# Shaping a nanobody against an immunity protein 52 domain

The target was an immunity protein 52 domain-containing protein, and the sequence used may be just one domain of it. The site lay across a helical face and a loop near the target's N-terminus.

Target sequence: MSITNPQVIDIWVIPTWEPSNIVLIISDHLEWGDKAQQGEHLQLLQDKINTYVAFIESGEIYTEIPGALGKSPLIRINGLYELPEQGEFFIDRAAEVLKEVGIRLEFVLDENETIRNM

Starting nanobody (VHH): DVQLVESGGGLVQAGGSLRLSCAASGFTFSSWDMYWGRQAPGKGREWVSGIRAGSGSTAYASSVKGRFTISRDNAKNTLYLQMNNLKPEDTALYYCAKFGLGYDDDGELVMESYWGQGTQVTVSS

Structure prediction before any mutation:
């Protein structure tokens, strides 16, 4: 359970189409549910994002991923379910403040059921 | 102004123990995840340990797990690192940090990146 394991970097990739970037991927498989569940889900996202931020800001990323040196970090959340309104607000604000320290953040709806069903 | 002041470093024999403290001020300490890092001579920075604000959940680098214990006292605005069974490779400048996403006193989501100036730990063989 990737988002529910806040101490783990799930996946990383250096995309061939943007080789100046290092993409750190959070796998978010949770449904959003009611307001209480949304609040809990957002706390898990914040905790997971903070794990990734610590990995970058401490410099550990360059020890663990030598190819990341000199590349711009992008944190991408691959979610299985559309963001609720509260989630959109959180992601927009988080992306804004992380940009100030040179970290990009984005949410991508993962509609590729083939990977999950293979 | 955010201030993080580390103390408790010193010279210690291998196998010994030290307890580091980090006095925090200028923010609501209990609302923020807190971290210890270190930088050994001639090496890059290394994450050592972290502790969550709400749950108090802790995490450790593999090199220190089982020997170091992070804790916090929110009433005293103080972060601690208990270091046992110290080894020469633990020799480093140890600093506490407040970084990541959190909510400020106005309830706004912000990103912080503050580091203390550090306290020196030297482990002799």
């Amino acid at each position: 359970m990737s988002i529910t394991n806040p101490q783990v970097i799930d996946i990383w990739v250096i995309p061939t189409w943007e080789p100046s970037n290092i993409v750190l991927i959070i796998s978010d498989h949770l449904e959003w549910g009611d307001k209480a569940q949304q609040g809990e889900h957002l706390q898990l996202l914040q905790d997971k994002i903070n794990t990734y931020v610590a990995f970058i800001e401490s410099g550990e990323i360059y020890t663990e991923i030598p190819g990341a040196l000199g590349k711009s970090p992008l944190i991408r959340i691959n979610g299985l379910y559309e963001l609720p309104e509260q989630g959109e607000f959180f992601i927009d604000r988080a992306a804004e403040v992380l940009k100030e320290v040179g970290i990009r953040l984005e949410f991508v709806l993962d509609e590729n059921e083939t990977i999950r069903n293979m | 102004d955010v201030q993080l002041v580390e103390s408790g470093g010193g010279l210690v024999q291998a196998g010994g123990s030290l307890r580091l403290s980090c006095a925090a001020s200028g923010f609501t300490f209990s609302s923020w995840d807190m971290y210890w890092g270190r930088q050994a001579p001639g090496k890059g920075r290394e994450w050592v340990s972290g502790i969550r604000a709400g749950s108090g959940s802790t995490a450790y680098a593999s090199s220190v797990k089982g020997r170091f214990t992070i804790s916090r006292d929110n009433a005293k605005n103080t972060l601690y690192l208990q270091m046992n069974n110290l080894k020469p490779e633990d020799t480093a400048l140890y600093y506490c940090a407040k970084f990541g996403l959190g909510y400020d006193d106005d309830g706004e989501l912000v990103m912080e990146s503050y580091w203390g100036q550090g306290t020196q730990v030297t482990v002799s063989s």

Every structure and binding effect described here was computed rather than measured. Residues are numbered sequentially along each chain, without an antibody numbering scheme. Each design was made from the best one so far, called the baseline.

## Around the target's helices

The first design put asparagine in place of the binder's Asp33, leucine in place of Arg52, tyrosine in place of Leu101 and tryptophan in place of Val110. Asp33 had sat near the target's like-charged Asp47, and Arg52 had hydrogen-bonded to target Thr51 and the Asp47 backbone. Leu101 had rested against target Ile49 and Leu98, while Val110 grazed target Arg93 and Val97. The result was expected to be a much weaker binder. No reliable binding pose emerged, so no single change could be blamed.

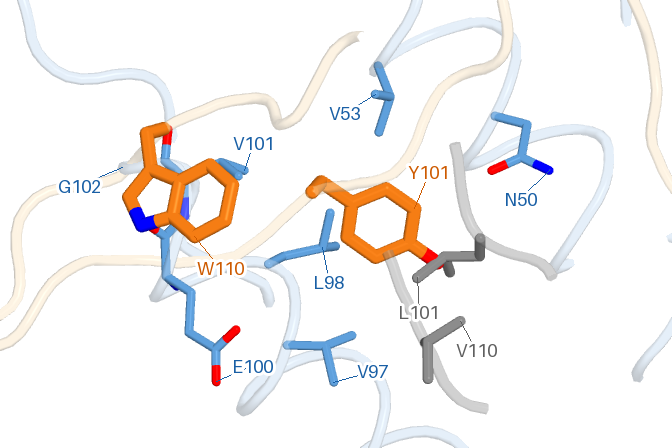
Tyrosine in place of Leu101 and tryptophan in place of Val110, overlaid on the earlier pose near target Asn50, Val97 and Leu98, with old side chains gray, new ones orange and target residues blue. In every panel, a dashed line is a polar contact in that particular model; the description keeps to bonds found in a majority of the models.

Next came aspartate in place of Leu109, a residue in the binder's CDR3 loop that had nestled against target Phe90, Arg93 and Ala94. This design was also expected to be a far weaker binder, and it could not be placed with confidence. Burying a charge in that largely nonpolar patch was probably too costly.

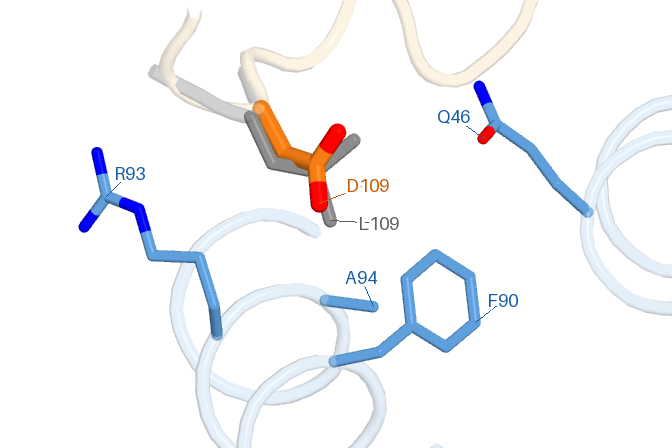
Aspartate in place of Leu109, beside target Phe90, Arg93 and Ala94.

Serine in place of Gly54 altered a CDR2 position that had made no lasting contact. The design was expected to be a stronger binder and became the baseline. The serine lay against target Gln43 and hydrogen-bonded to target Asp47, while the binder's Thr58 gained a backbone hydrogen bond to target Gln7. A small hydroxyl side chain apparently reached polar partners that glycine could not.

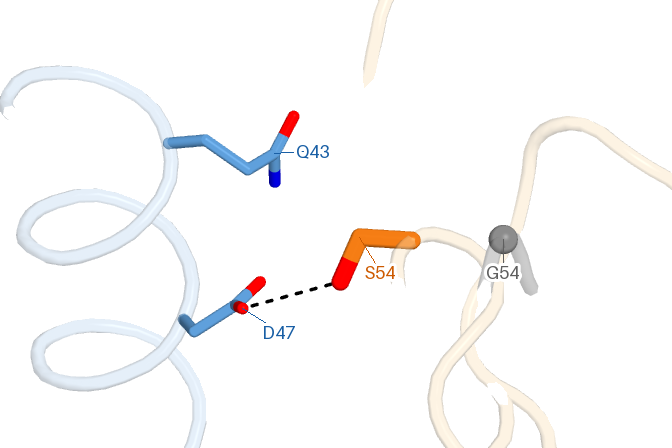
Serine in place of Gly54, with target Gln43 and Asp47.

Another design put threonine in place of Arg52, serine in place of both Thr58 and Leu101, and isoleucine in place of Met111. These binder residues had touched, respectively, the target's Pro6, Asp47 and Thr51; its Gln7; its Ile49 and Leu98; and its Val53, Val97, Leu98 and Val101. A much weaker binder was expected, with no dependable pose. Losing arginine's reach and leucine's nonpolar bulk may both have mattered.

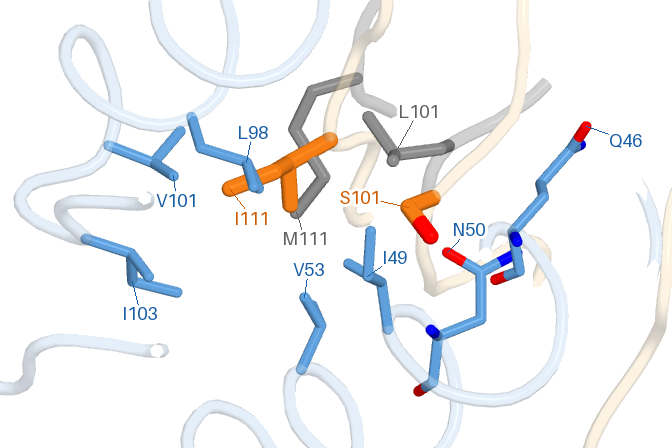
Serine in place of Leu101 and isoleucine in place of Met111, overlaid on the earlier pose near target Ile49, Val53, Leu98 and Val101.

## Along CDR3

Tyrosine in place of the binder's Phe99 came paired with arginine in place of Ser113. Phe99 had leaned on target Ala54, and Ser113 had lacked a steady partner. This design was expected to be a stronger binder, and both changes were carried forward. Tyr99 touched target Glu57 as well as Ala54, while Arg113 formed a salt bridge with that glutamate and lay against target Val101. Pairing opposite charges plausibly helped, though this comparison could not divide the credit.

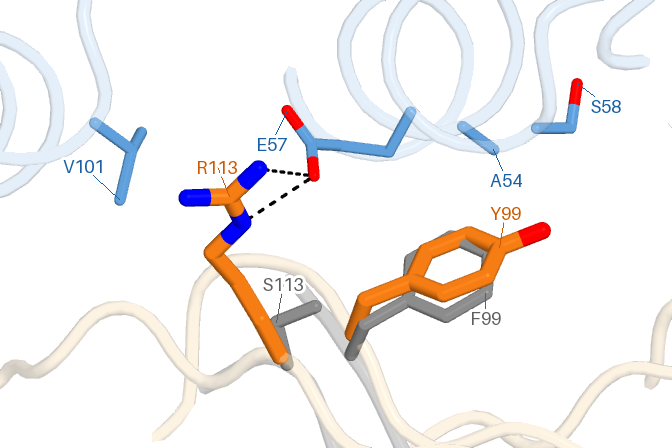
Tyrosine in place of Phe99 and arginine in place of Ser113, with target Ala54, Glu57 and Val101.

The following design put glycine in place of the binder's Ser54, phenylalanine in place of Tyr99, and serine in place of both Asp105 and Arg113. Ser54 had engaged target Gln43 and Asp47, Tyr99 and Arg113 had shared target Glu57, and Asp105 had made no regular contact. It was expected to be a weaker binder. Position 54 lost its partners and the salt bridge vanished, which together probably explained the decline.

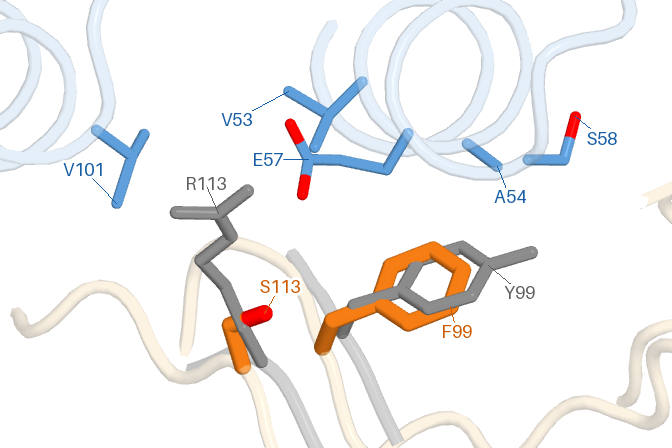
Phenylalanine in place of Tyr99 and serine in place of Arg113, near target Ala54, Glu57 and Val101.

Then came isoleucine in place of Thr28, serine in place of Asp105, threonine in place of Val110 and aspartate in place of Glu112. Of these binder residues, only Val110 had even brushed the target, at Arg93 and Val97. A stronger binder was expected, and all four changes joined the baseline. Their contacts stayed the same, although the binder's Leu101 traded a backbone hydrogen bond to target Gln46 for packing against it. The contacts did not explain the gain.

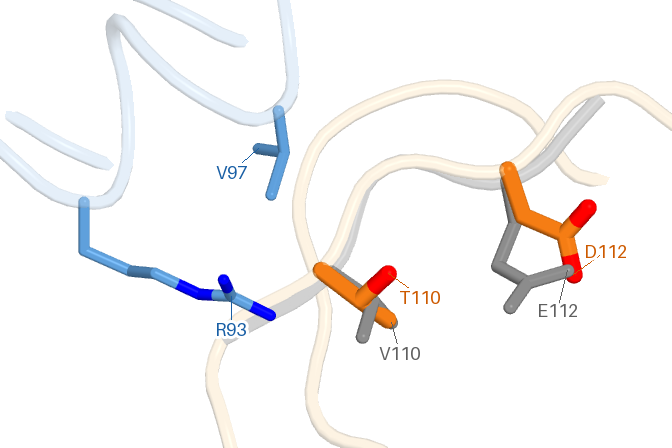
Threonine in place of Val110 and aspartate in place of Glu112, with target Arg93 and Val97.

## The target's stretch from Asn50 to Glu60

Arginine in place of Gly50 added a long side chain at a CDR2 position with no stable contact. This was expected to be a weaker binder. Arg50 formed a salt bridge with target Glu60, but the nanobody shifted, gaining some contacts while losing others, including the hydrogen bond from its Asp33 to target Asn50. Accommodating the arginine seemingly cost more than the salt bridge returned.

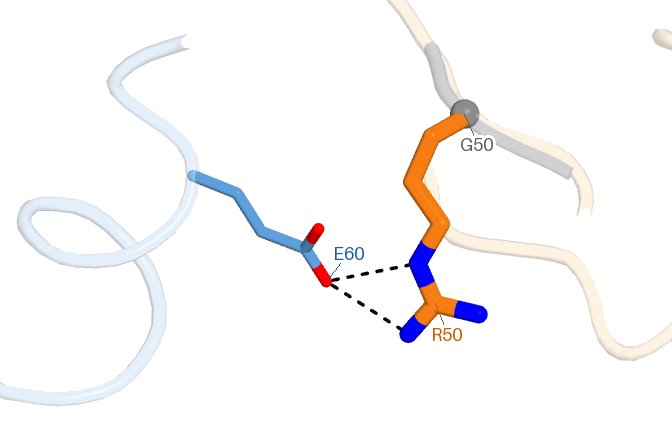
Arginine in place of Gly50 near target Glu60, with the old binder overlaid on the new pose.

Glutamate in place of Gly100 changed a CDR3 residue that had only skimmed target Asn50 and Val53. The design was expected to be a much weaker binder, and its pose was uncertain. There may have been no room for a charged side chain, or the loop may have needed glycine's flexibility.

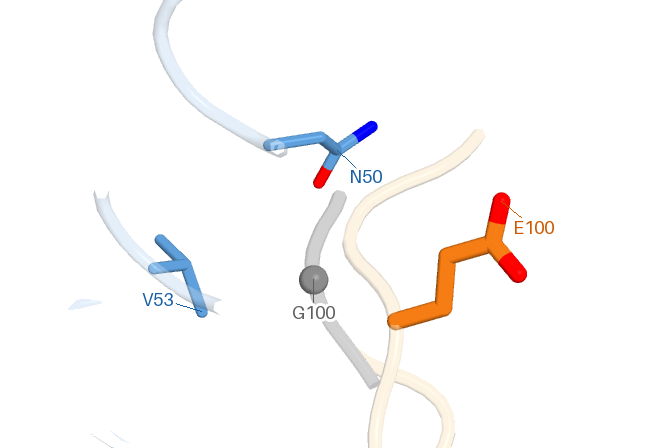
Glutamate in place of Gly100, beside target Asn50 and Val53.

Serine in place of the binder's Arg113, which had engaged target Glu57 and Val101, was then tried alone. A far weaker binder was expected. Serine scarcely reached the glutamate, suggesting that arginine's charge and length were important. The same change had accompanied a smaller decline in an earlier combination, so its cost may have depended on context.

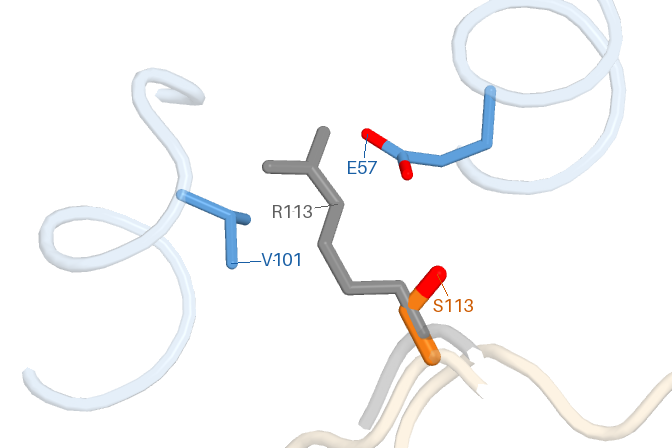
Serine in place of Arg113, with target Glu57 and Val101.

## Target Asp47 and the N-terminal loop

One design combined lysine in place of the binder's Arg52, threonine in place of Ser54, tyrosine in place of Ser57 and histidine in place of Tyr99. Arg52 had spanned target Ile3, Thr4, Asp47 and Thr51, and Ser54 had met target Gln43 and Asp47. Ser57 had grazed target Thr4, while Tyr99 covered target Ala54 and Glu57. It was expected to be a much weaker binder. The pose moved, and although new hydrogen bonds formed, Lys52 missed target Ile3 and His99 left target Ala54. The extra polar contacts apparently could not make up for the altered fit.

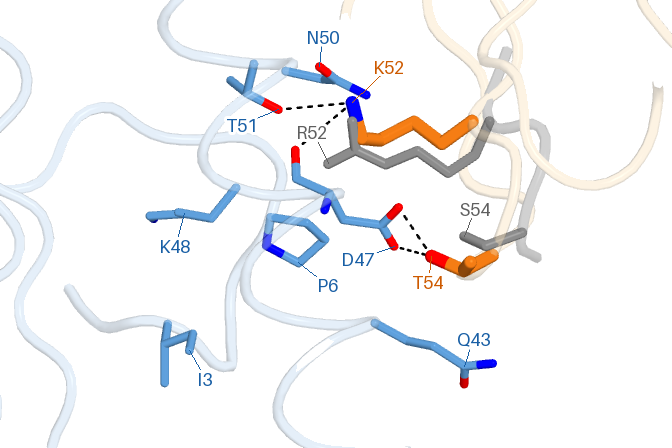
Lysine in place of Arg52 and threonine in place of Ser54, near target Ile3, Gln43, Asp47 and Thr51.

Tyrosine in place of both Arg52 and Glu108 came with glutamate in place of Ala59 and serine in place of Tyr103. On the binder, Arg52 had linked the target's loop and helix, Ala59 had touched target Thr4 and Asn5, Tyr103 had hydrogen-bonded to target Gln46, and Glu108 had brushed target Arg93. This too was expected to be a far weaker binder. Tyr52 and Glu59 met the target's loop at Pro6 and Gln7 instead, while Ser103 and Tyr108 found no steady partners. The rearranged loop contacts and the lost Tyr103 bond could both have contributed.

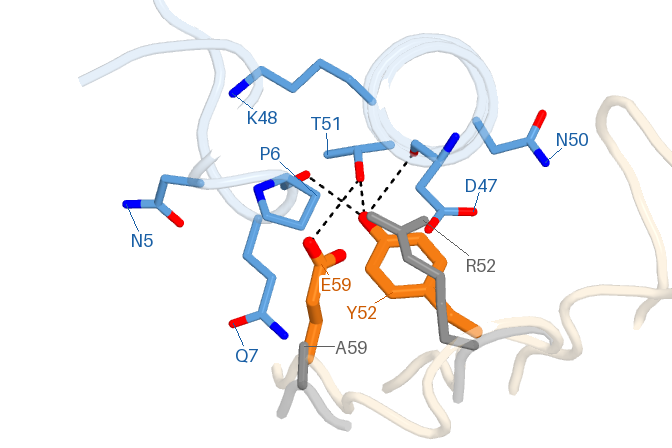
Tyrosine in place of Arg52 and glutamate in place of Ala59, with target Pro6, Gln7, Asp47 and Thr51.

Lysine in place of the binder's Arg52 returned, now with valine in place of Thr110. Arg52 had hydrogen-bonded to target Ile3, Asp47 and Thr51, while Thr110 lightly touched target Arg93 and Val97. A weaker binder was expected. Valine made the same glancing contacts as threonine, whereas lysine kept the bonds to the helix but lost the one to the Ile3 backbone. Arginine's branched tip was probably better at bridging loop and helix, though the two changes were not separated.

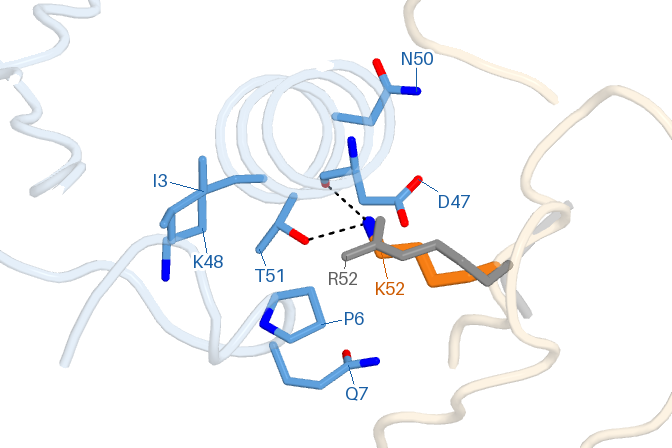
Lysine in place of Arg52, near target Ile3, Asp47 and Thr51.

Tyrosine in place of Asp33 changed a CDR1 residue that had hydrogen-bonded to target Asn50 while sitting near the negative charge of target Asp47. The design was expected to be a much weaker binder. Tyr33 settled on target Ala54, the binder's Tyr35 lost that contact, and the pose shifted. The added bulk and lost hydrogen bond likely outweighed any relief from charge repulsion.

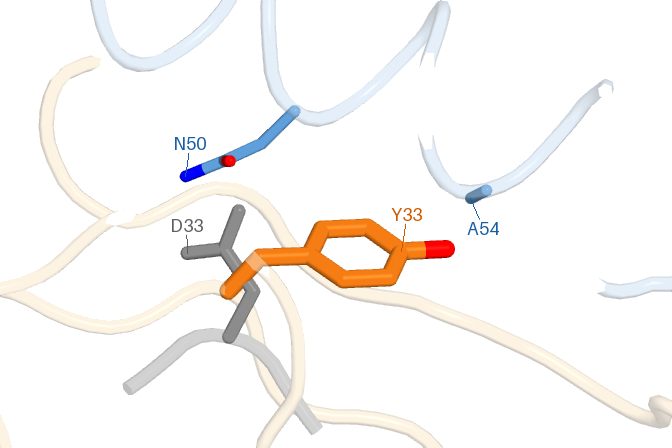
Tyrosine in place of Asp33, with target Asn50 and Ala54.

Serine in place of both Arg52 and Ala53 was combined with glutamate in place of Asp112 and tyrosine in place of Arg113. Of these binder residues, only the arginines had held steady contacts, around target Asp47 and Glu57 respectively. A far weaker binder was expected. In a shifted pose, Ser53 hydrogen-bonded to target Gln43 and Asp47, but Ser52 and Tyr113 hardly met the target. Losing both arginines was the likely cause.

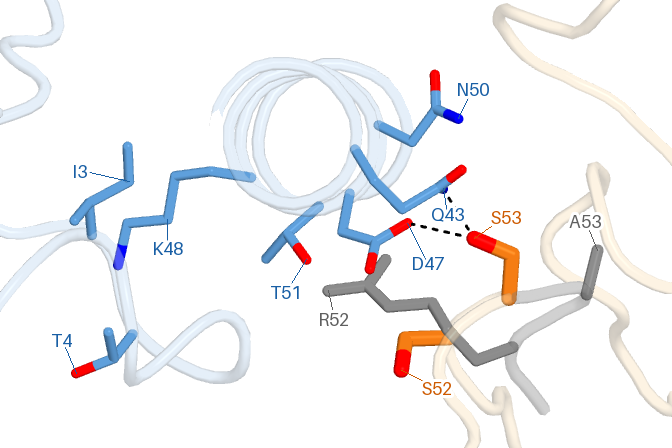
Serine in place of both Arg52 and Ala53, near target Gln43, Asp47 and Thr51.

## The whole interface

The best design carried Ile28, Ser54, Tyr99, Ser105, Thr110, Asp112 and Arg113. It had a confidently predicted interface and was expected to be a much stronger binder than the starting nanobody.

Final sequence: DVQLVESGGGLVQAGGSLRLSCAASGFIFSSWDMYWGRQAPGKGREWVSGIRASSGSTAYASSVKGRFTISRDNAKNTLYLQMNNLKPEDTALYYCAKYGLGYDSDGELTMDRYWGQGTQVTVSS

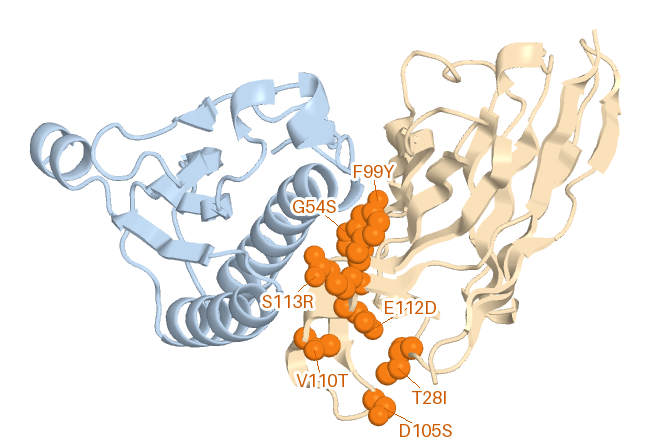
The final complex, with the target pale blue, the binder pale orange and side chains that differ from the start as orange spheres.

The predictions favored a nonpolar core of binder Leu101, Leu109 and Met111 against the target's helices, with a long, positively charged arginine on either side. Arg52 tied the target's N-terminal loop to its Asp47 and Thr51, and Arg113 paired with target Glu57. A small hydrogen-bonding serine suited binder position 54, while Tyr99 and Tyr103 added contacts whose value was never isolated.

They disfavored a negative charge at binder positions 100 and 109, bulky replacements at 33 and 50, and every design that gave up either arginine. New salt bridges and hydrogen bonds were predicted to pay off only when the existing fit was preserved.